Side-chain chemistry of a nanobody against an acidic helical surface

A surface rich in glutamate and aspartate poses a problem of solvation: a binder must displace water from carboxylates and compensate them, while also fitting the nonpolar side chains between them. The target here, a polymerase beta nucleotidyltransferase domain-containing protein from Hyphomicrobiales, presents such a site, mostly on helices. The binder is a 116-residue nanobody. All structures and binding effects described here are computed, and none is measured.

Target sequence: MQALFETEERRFADILAAVKECASLFGDKVVAAWIFGSVARGEDNATSDLDVALIADAPDIETIQNESIDFLTAKGEELSFSPSISTLSIADLKRLRQSDDPLWQAFLNEGLVVFGLRPESITM

Starting nanobody: QLQLVESGGGLVQAGGSLRLSCTASGSTMTMGWFRQGPGKEREFVAVILSFAGETLYVDSVKGRFTISRDNAKNTLYLQMNSLKSEDTAVYYCAARASPSSRKRYWGKGTRVTVSS

In silico complex, binder last:
């Protein structure tokens, strides 16, 4: 009996907790965090990025982006993942929905909600 | 451009302590410490997230190292206690100059050698 399977479940749970912690750093300024892309689809490999969307209800988009990169890069060294972070305003998200952007479709169809609201709930 | 100057490195016996300093030529946002040991890639050590108001440490230094800053002096510190031979590295200061800048500035490094 091998503990490696349980170790990978624990690491993934710790990764999800790290993303949730990242979103929480900013109080009410971040209203959602989602994992998307190959990890959310279960198609990732050892070199896949961890694609994370942060949705901000605040003007501080670039600051939130920079500090989230710094936080999750550090966690990625511990937990062996490479973060790829997209920080979007609520208005950005609504524009993506209006244009039916492939990124909107990814959030809607494959997004794993780690923190806060679902995509459809934010955009009305 | 923002310049970062580290100091405080040196030779120390295992179990000893050192305090590193990094003085910035101007205002900074996020500041942190990285290190590169012999034959290794540069690794994260500690960071202060100025907007979030939080600090973060790599697990291997938790409880032994303390990051702090003096905003009036534009100076970042790393207090290193209970030093081990695996802490031997060149320590680099890193900083962002403004909230919206993706550019990260680096110092030239200060060498720390921990002997047994």
């Amino acid at each position: 009996m091998q503990a490696l399977f349980e170790t990978e479940e624990r690491r993934f749970a710790d990764i999800l907790a790290a993303v949730k912690e990242c979103a929480s750093l900013f109080g009410d300024k971040v209203v959602a965090a989602w994992i998307f892309g190959s990890v959310a689809r279960g198609e990732d490999n050892a070199t896949s990025d961890l694609d994370v969307a942060l949705i901000a209800d605040a003007p501080d988009i670039e600051t939130i982006q920079n500090e989230s990169i710094d936080f999750l890069t550090a966690k990625g060294e511990e937990l062996s993942f490479s973060p790829s972070i997209s920080t979007l305003s609520i208005a950005d998200l609504k524009r993506l929905r209006q244009s039916d952007d492939p990124l909107w479709q990814a959030f809607l169809n494959e997004g794993l909600v780690v923190f806060g609201l679902r995509p459809e709930s934010i955009t009305m | 451009q923002l310049q970062l100057v580290e100091s405080g490195g040196g030779l120390v016996q295992a179990g000893g302590s050192l305090r590193l300093s990094c003085t910035a030529s101007g205002s900074t946002m996020t500041m942190g410490w990285f290190r590169q040991g012999p034959g290794k890639e540069r690794e994260f050590v500690a960071v202060i997230l100025s907007f979030a108001g939080e600090t973060l440490y790599v697990d291997s230094v938790k409880g032994r190292f303390t990051i702090s800053r003096d905003n009036a002096k534009n100076t970042l510190y790393l207090q290193m206690n209970s030093l081990k031979s695996e802490d031997t590295a060149v320590y680099y200061c890193a900083a962002r100059a403004s909230p919206s800048s993706r550019k990260r500035y680096w110092g030239k490094g200060t060498r720390v050698t921990v002997s047994s």

Numbering runs sequentially along each chain and follows no antibody scheme. Each round mutates the parent sequence, meaning the best nanobody so far, and is judged against it.

Round 1 introduces p.Ser50Arg + p.Phe51Gly. Both original residues form backbone hydrogen bonds to target Glu67, and Phe51 also lies against target Phe26, Lys29, Asp60, Thr63 and Glu67. In terms of predicted binding, the pair makes the binder far inferior to the parent sequence, and no reliable complex emerges. Loss of the ring is a plausible cause, although the arginine may contribute.

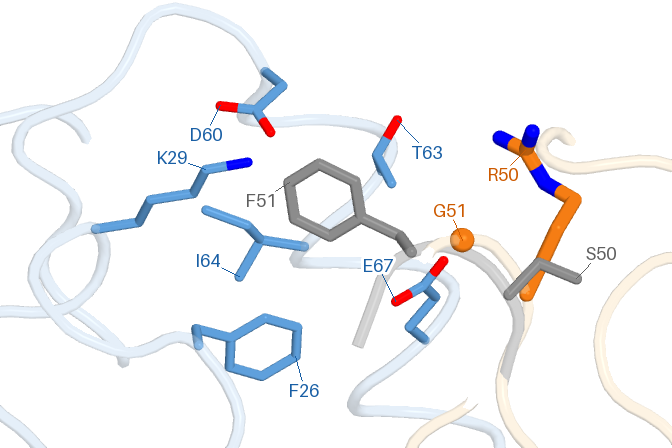
The p.Ser50Arg + p.Phe51Gly site, with old side chains in gray, new ones in orange and target residues, including Phe26 and Glu67, in blue. Each close-up shows one of several predicted models, with close polar atoms joined by dashes; the discussion ignores those that don't recur across predictions.

Round 2 tests p.Val47Ile, at a valine with no persistent target contact. The variant is predicted to bind more avidly than the parent sequence, and replaces it. Ile47 reaches target Asp70, while binder Ala52 and Val58 gain contact with target Phe26 and Glu78, respectively. The extra carbon probably fills a gap.

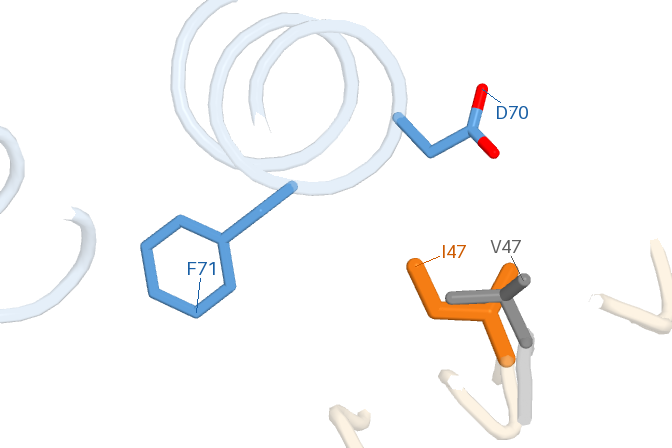
The p.Val47Ile site beside target Asp70 and Phe71.

In round 3, p.Ala52Gly alters an alanine that touches target Phe26 and makes a backbone hydrogen bond to target Glu67. With this mutation, binding is predicted to weaken sharply, and the binder's placement becomes uncertain. Removing the methyl group may both cost packing and loosen the loop.

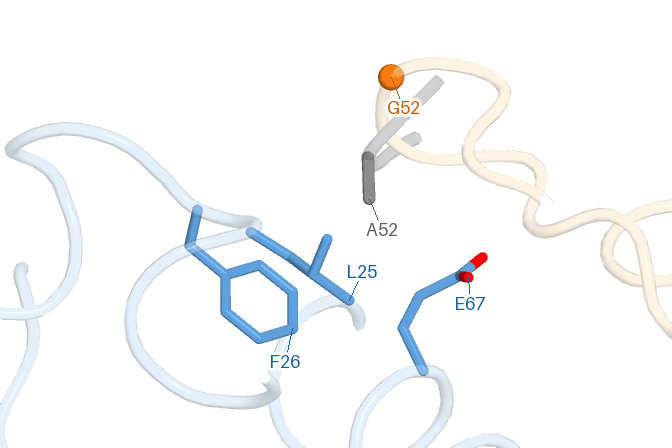
The p.Ala52Gly site with target Leu25, Phe26 and Glu67.

Round 4 applies p.Phe51His to the ring resting on target Phe26, Lys29, Asp60 and Thr63. Following the mutation, the modelled complex shows severely impaired binding and no dependable geometry. Histidine is aromatic, but probably too small and polar for this patch.

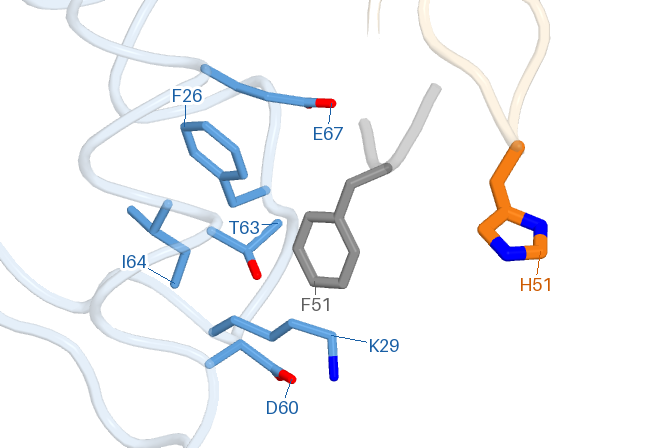
The p.Phe51His variant overlaid on the earlier pose, near target Phe26, Lys29 and Asp60.

Round 5 combines p.Ile47Val + p.Ser101Asn. The isoleucine contacts target Asp70, and the serine has a backbone hydrogen bond to target Asn66. Engineered into the parent sequence, the pair is expected to loosen binding greatly, and no convincing arrangement is found. Since the starting nanobody docks with Val47, suspicion falls on the asparagine, which may distort its loop.

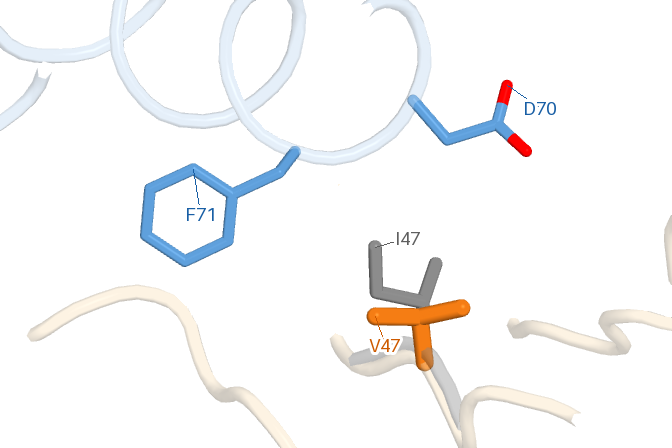
The p.Ile47Val mutation overlaid on the earlier pose, beside target Asp70 and Phe71.

Round 6 uses p.Phe51Asp to replace the ring lying against target Phe26, Lys29, Asp60 and Thr63. Prediction places it far below the parent sequence, without a settled binding mode. A short carboxylate would give up nonpolar contact and may be repelled by target Asp60 and Glu67.

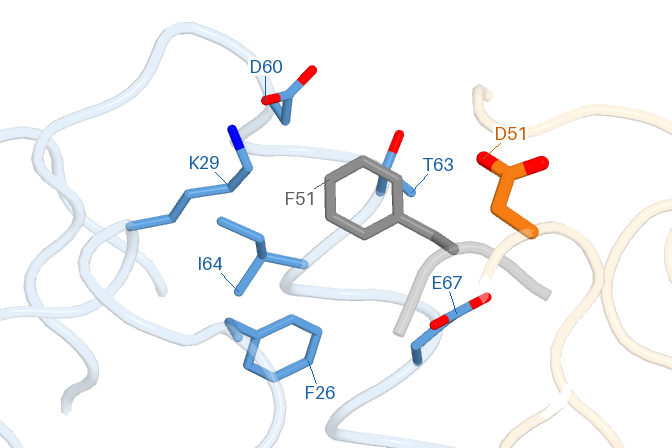
The p.Phe51Asp variant superposed on the earlier pose, near target Phe26, Asp60 and Glu67.

Round 7 replaces the same ring through p.Phe51Glu. This is expected to leave the binder much inferior to the parent sequence, and its position is again unresolved. A longer acid apparently cannot stand in for the ring either, even with target Lys29 nearby.

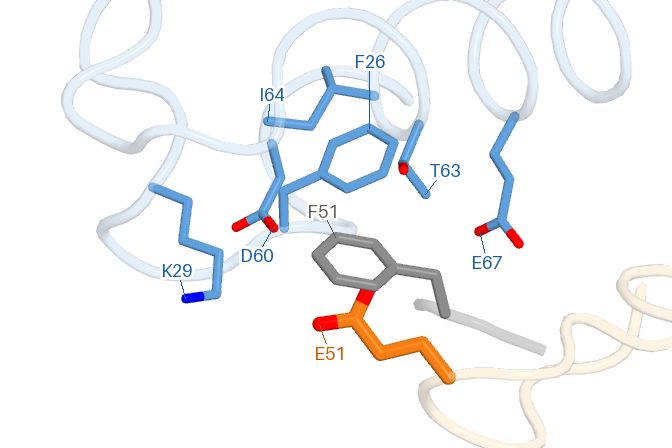
The p.Phe51Glu variant superposed on the earlier pose, near target Lys29, Asp60 and Glu67.

In round 8, p.Arg104Tyr changes an arginine that forms a salt bridge with target Asp70. The variant is predicted to bind more tightly than the parent sequence and is carried forward. Tyr104 both lies against Asp70 and hydrogen-bonds to it. Binder Thr30 trades its hydrogen bond with target Glu67 for bonding and packing at Asp70, and binder Leu56 reaches target Lys75. With binder Arg96 already pairing with Asp70, a ring bearing a donor may be worth more than another charge.

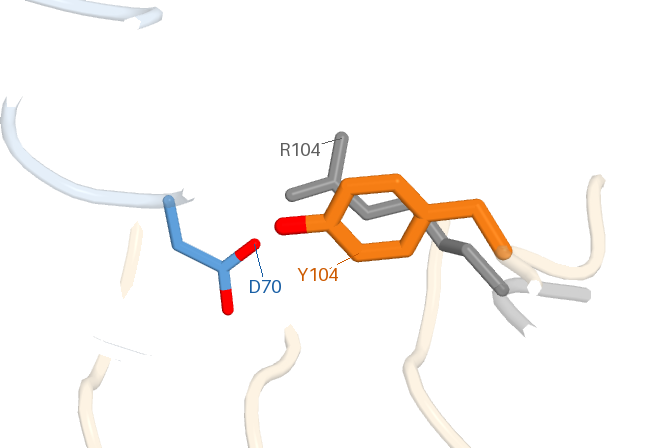
The p.Arg104Tyr site beside target Asp70.

Round 9 introduces p.Leu49His + p.Pro99Tyr. The leucine rests on target Glu67 and Phe71, while the proline touches target Thr63 and has a backbone hydrogen bond to target Asn66. With both mutations, binding is predicted to weaken drastically, leaving no trustworthy complex. Either polarity at binder position 49 or bulk at 99 could be responsible.

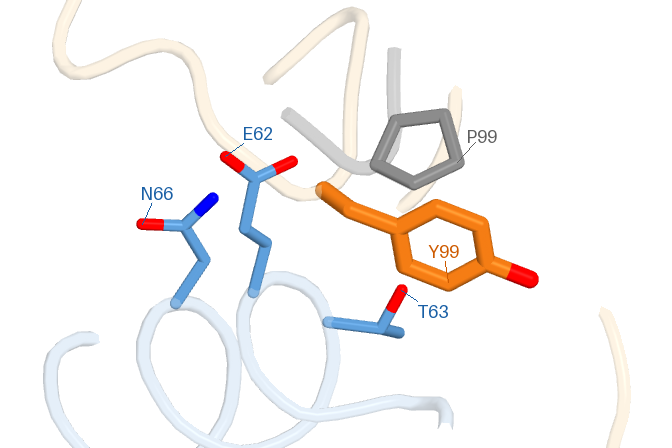
The p.Pro99Tyr mutation overlaid on the earlier pose, with target Glu62, Thr63 and Asn66.

Round 10, p.Leu49Val + p.Arg96Tyr, alters that leucine and an arginine that touches target Asn66, hydrogen-bonds to its backbone and pairs with target Asp70. The computed complex shows greatly impaired binding and no clear orientation. The shorter aliphatic chain and the missing salt bridge are both candidate causes.

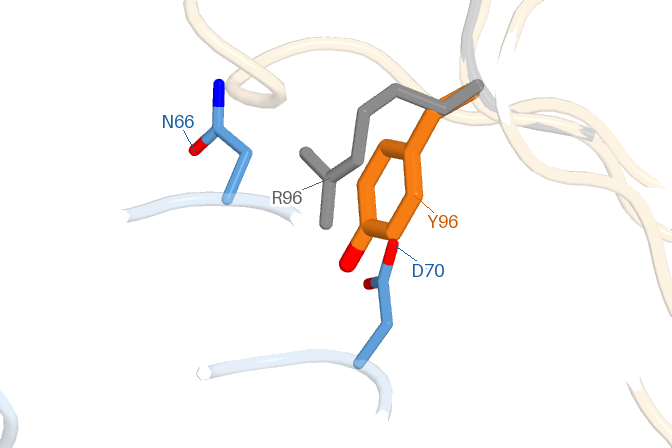
The p.Arg96Tyr mutation overlaid on the earlier pose, with target Asn66 and Asp70.

Round 11 tests p.Ser50Tyr, where the serine makes a backbone hydrogen bond to target Glu67. Placed in the parent sequence, the mutation is expected to loosen binding. The backbone bond survives, but binder Leu49 loses contact with target Phe71, suggesting that the large ring displaces its neighbour.

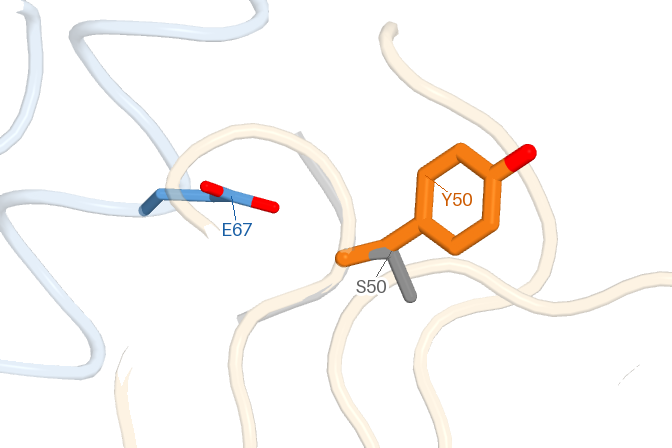
The p.Ser50Tyr site beside target Glu67.

In round 12, p.Leu56Lys replaces a leucine lying against target Phe71 and Lys75. Calculation puts the variant far below the parent sequence, with no reliable docking. An ammonium group is probably ill suited to a spot between a phenyl ring and another lysine, however acidic the wider surface.

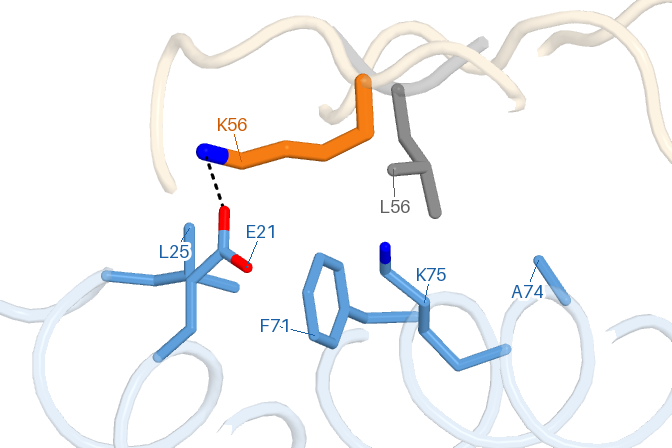
The p.Leu56Lys site with target Leu25, Phe71, Ala74 and Lys75.

Round 13 makes p.Pro99Tyr alone, at the proline that meets target Thr63 and Asn66. In terms of computed binding, it renders the binder far inferior to the parent sequence. Tyr99 keeps both interactions and also touches target Glu67, so the contacts do not explain the result. Proline may help by restraining the loop.

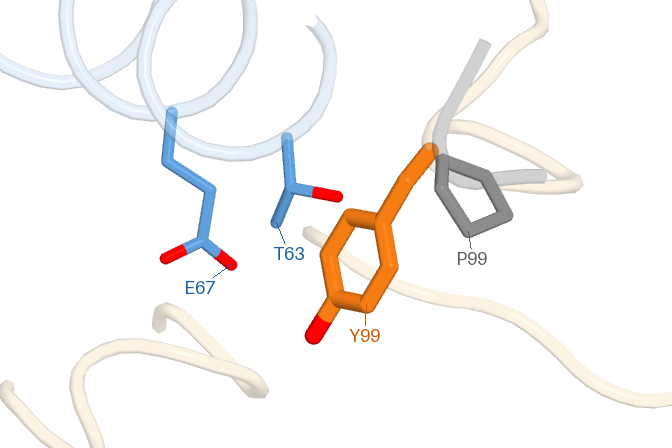
The p.Pro99Tyr site with target Thr63 and Glu67.

Round 14 combines p.Met29Gly + p.Ile47Leu. The methionine only grazes target Thr63 and Glu67, and the isoleucine contacts target Asp70. The variant is expected to bind far more avidly and becomes the parent sequence. Binder Gly29 has no lasting contact, and Leu47 stays on Asp70. Binder Ala52 gains target Leu25, while binder Arg96 and Ser100 add hydrogen bonds to target Asn66. The loops may seat more closely, but neither mutation can be credited separately.

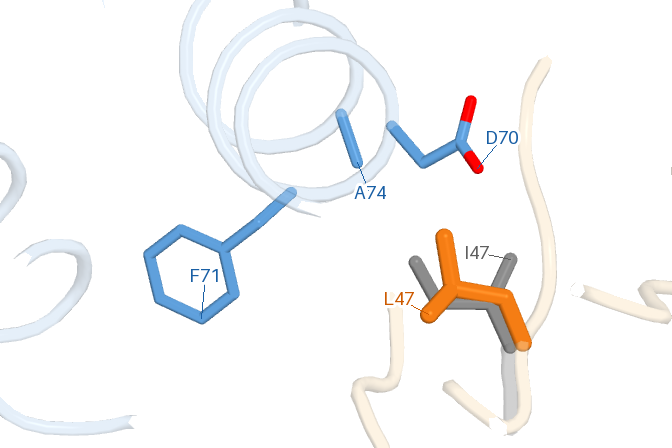
The p.Ile47Leu site with target Asp70, Phe71 and Ala74.

Round 15 introduces p.Leu49Ser + p.Leu56Thr. Both leucines touch target Phe71, and Leu49 also meets target Glu67. With this pair, predicted binding weakens steeply and the complex is poorly defined. Small hydroxyl side chains probably leave Phe71 uncovered.

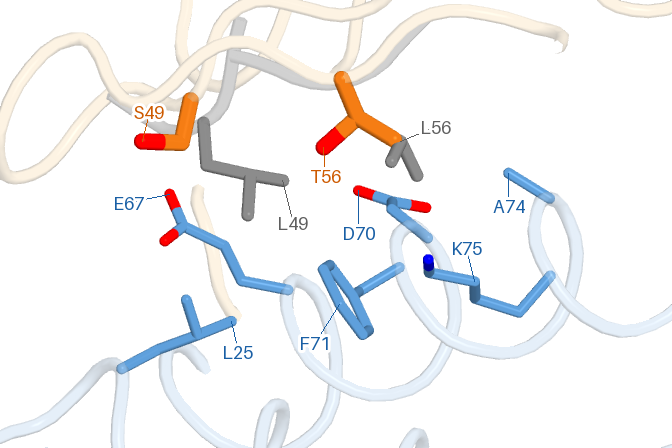
The p.Leu49Ser + p.Leu56Thr variant overlaid on the earlier pose, near target Glu67, Phe71 and Lys75.

Round 16 applies p.Phe51Tyr to the ring contacting target Phe26, Lys29, Asp60 and Thr63. The modelled complex shows essentially unchanged binding, and the parent sequence is retained. Tyr51 preserves the packing and adds hydrogen bonds to target Lys29 and Asp60, which may only repay the cost of desolvating its hydroxyl.

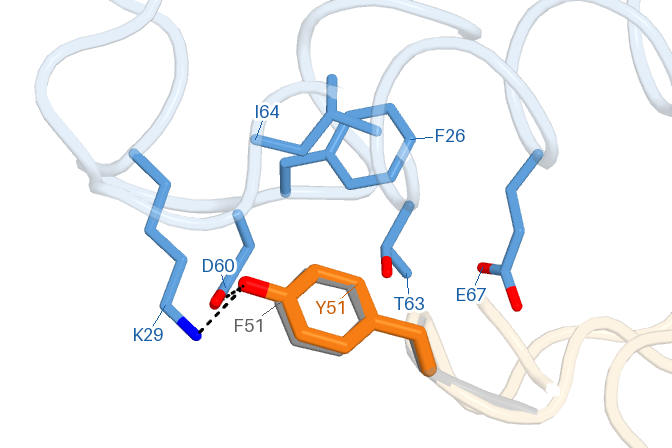
The p.Phe51Tyr site with target Phe26, Lys29, Asp60 and Thr63.

The best design is that of round 14, which carries p.Met29Gly + p.Val47Leu + p.Arg104Tyr relative to the start. It is predicted to bind far better than the starting nanobody, through a confidently modelled interface.

Final sequence: QLQLVESGGGLVQAGGSLRLSCTASGSTGTMGWFRQGPGKEREFVALILSFAGETLYVDSVKGRFTISRDNAKNTLYLQMNSLKSEDTAVYYCAARASPSSRKYYWGKGTRVTVSS

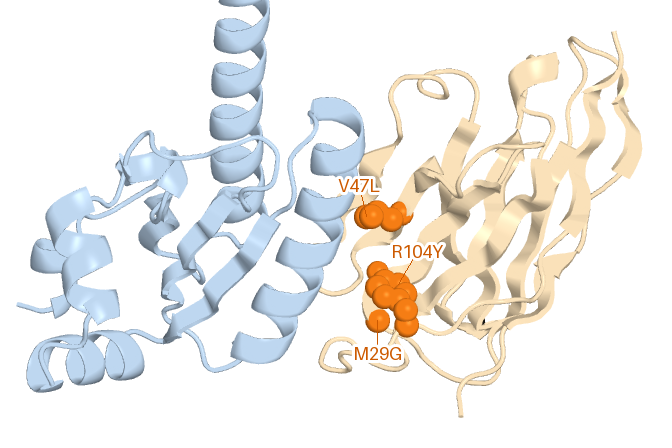
The whole final complex, with the target in pale blue, the binder in pale orange and side chains that differ from the start as orange spheres.

Despite this target's acidity, the predictions favor well-fitted nonpolar contact. Binder position 51 suits phenylalanine or tyrosine against target Phe26, with alanine at 52 and a compact serine at 50, all making backbone hydrogen bonds to target Glu67. Binder leucines 49 and 56 cover target Phe71, although position 49 is never varied alone. Around target Asp70, the favored binder has an aliphatic residue larger than valine at 47 and tyrosine at 104, and it keeps Arg96. Binder Pro99, Ser100 and Ser101 hold target Asn66 through backbone bonds, while binder Gly29 is supported only together with Leu47. The predictions disfavor histidine or acids at binder position 51, glycine at 52, lysine at 56 and bulky rings at 50 or 99.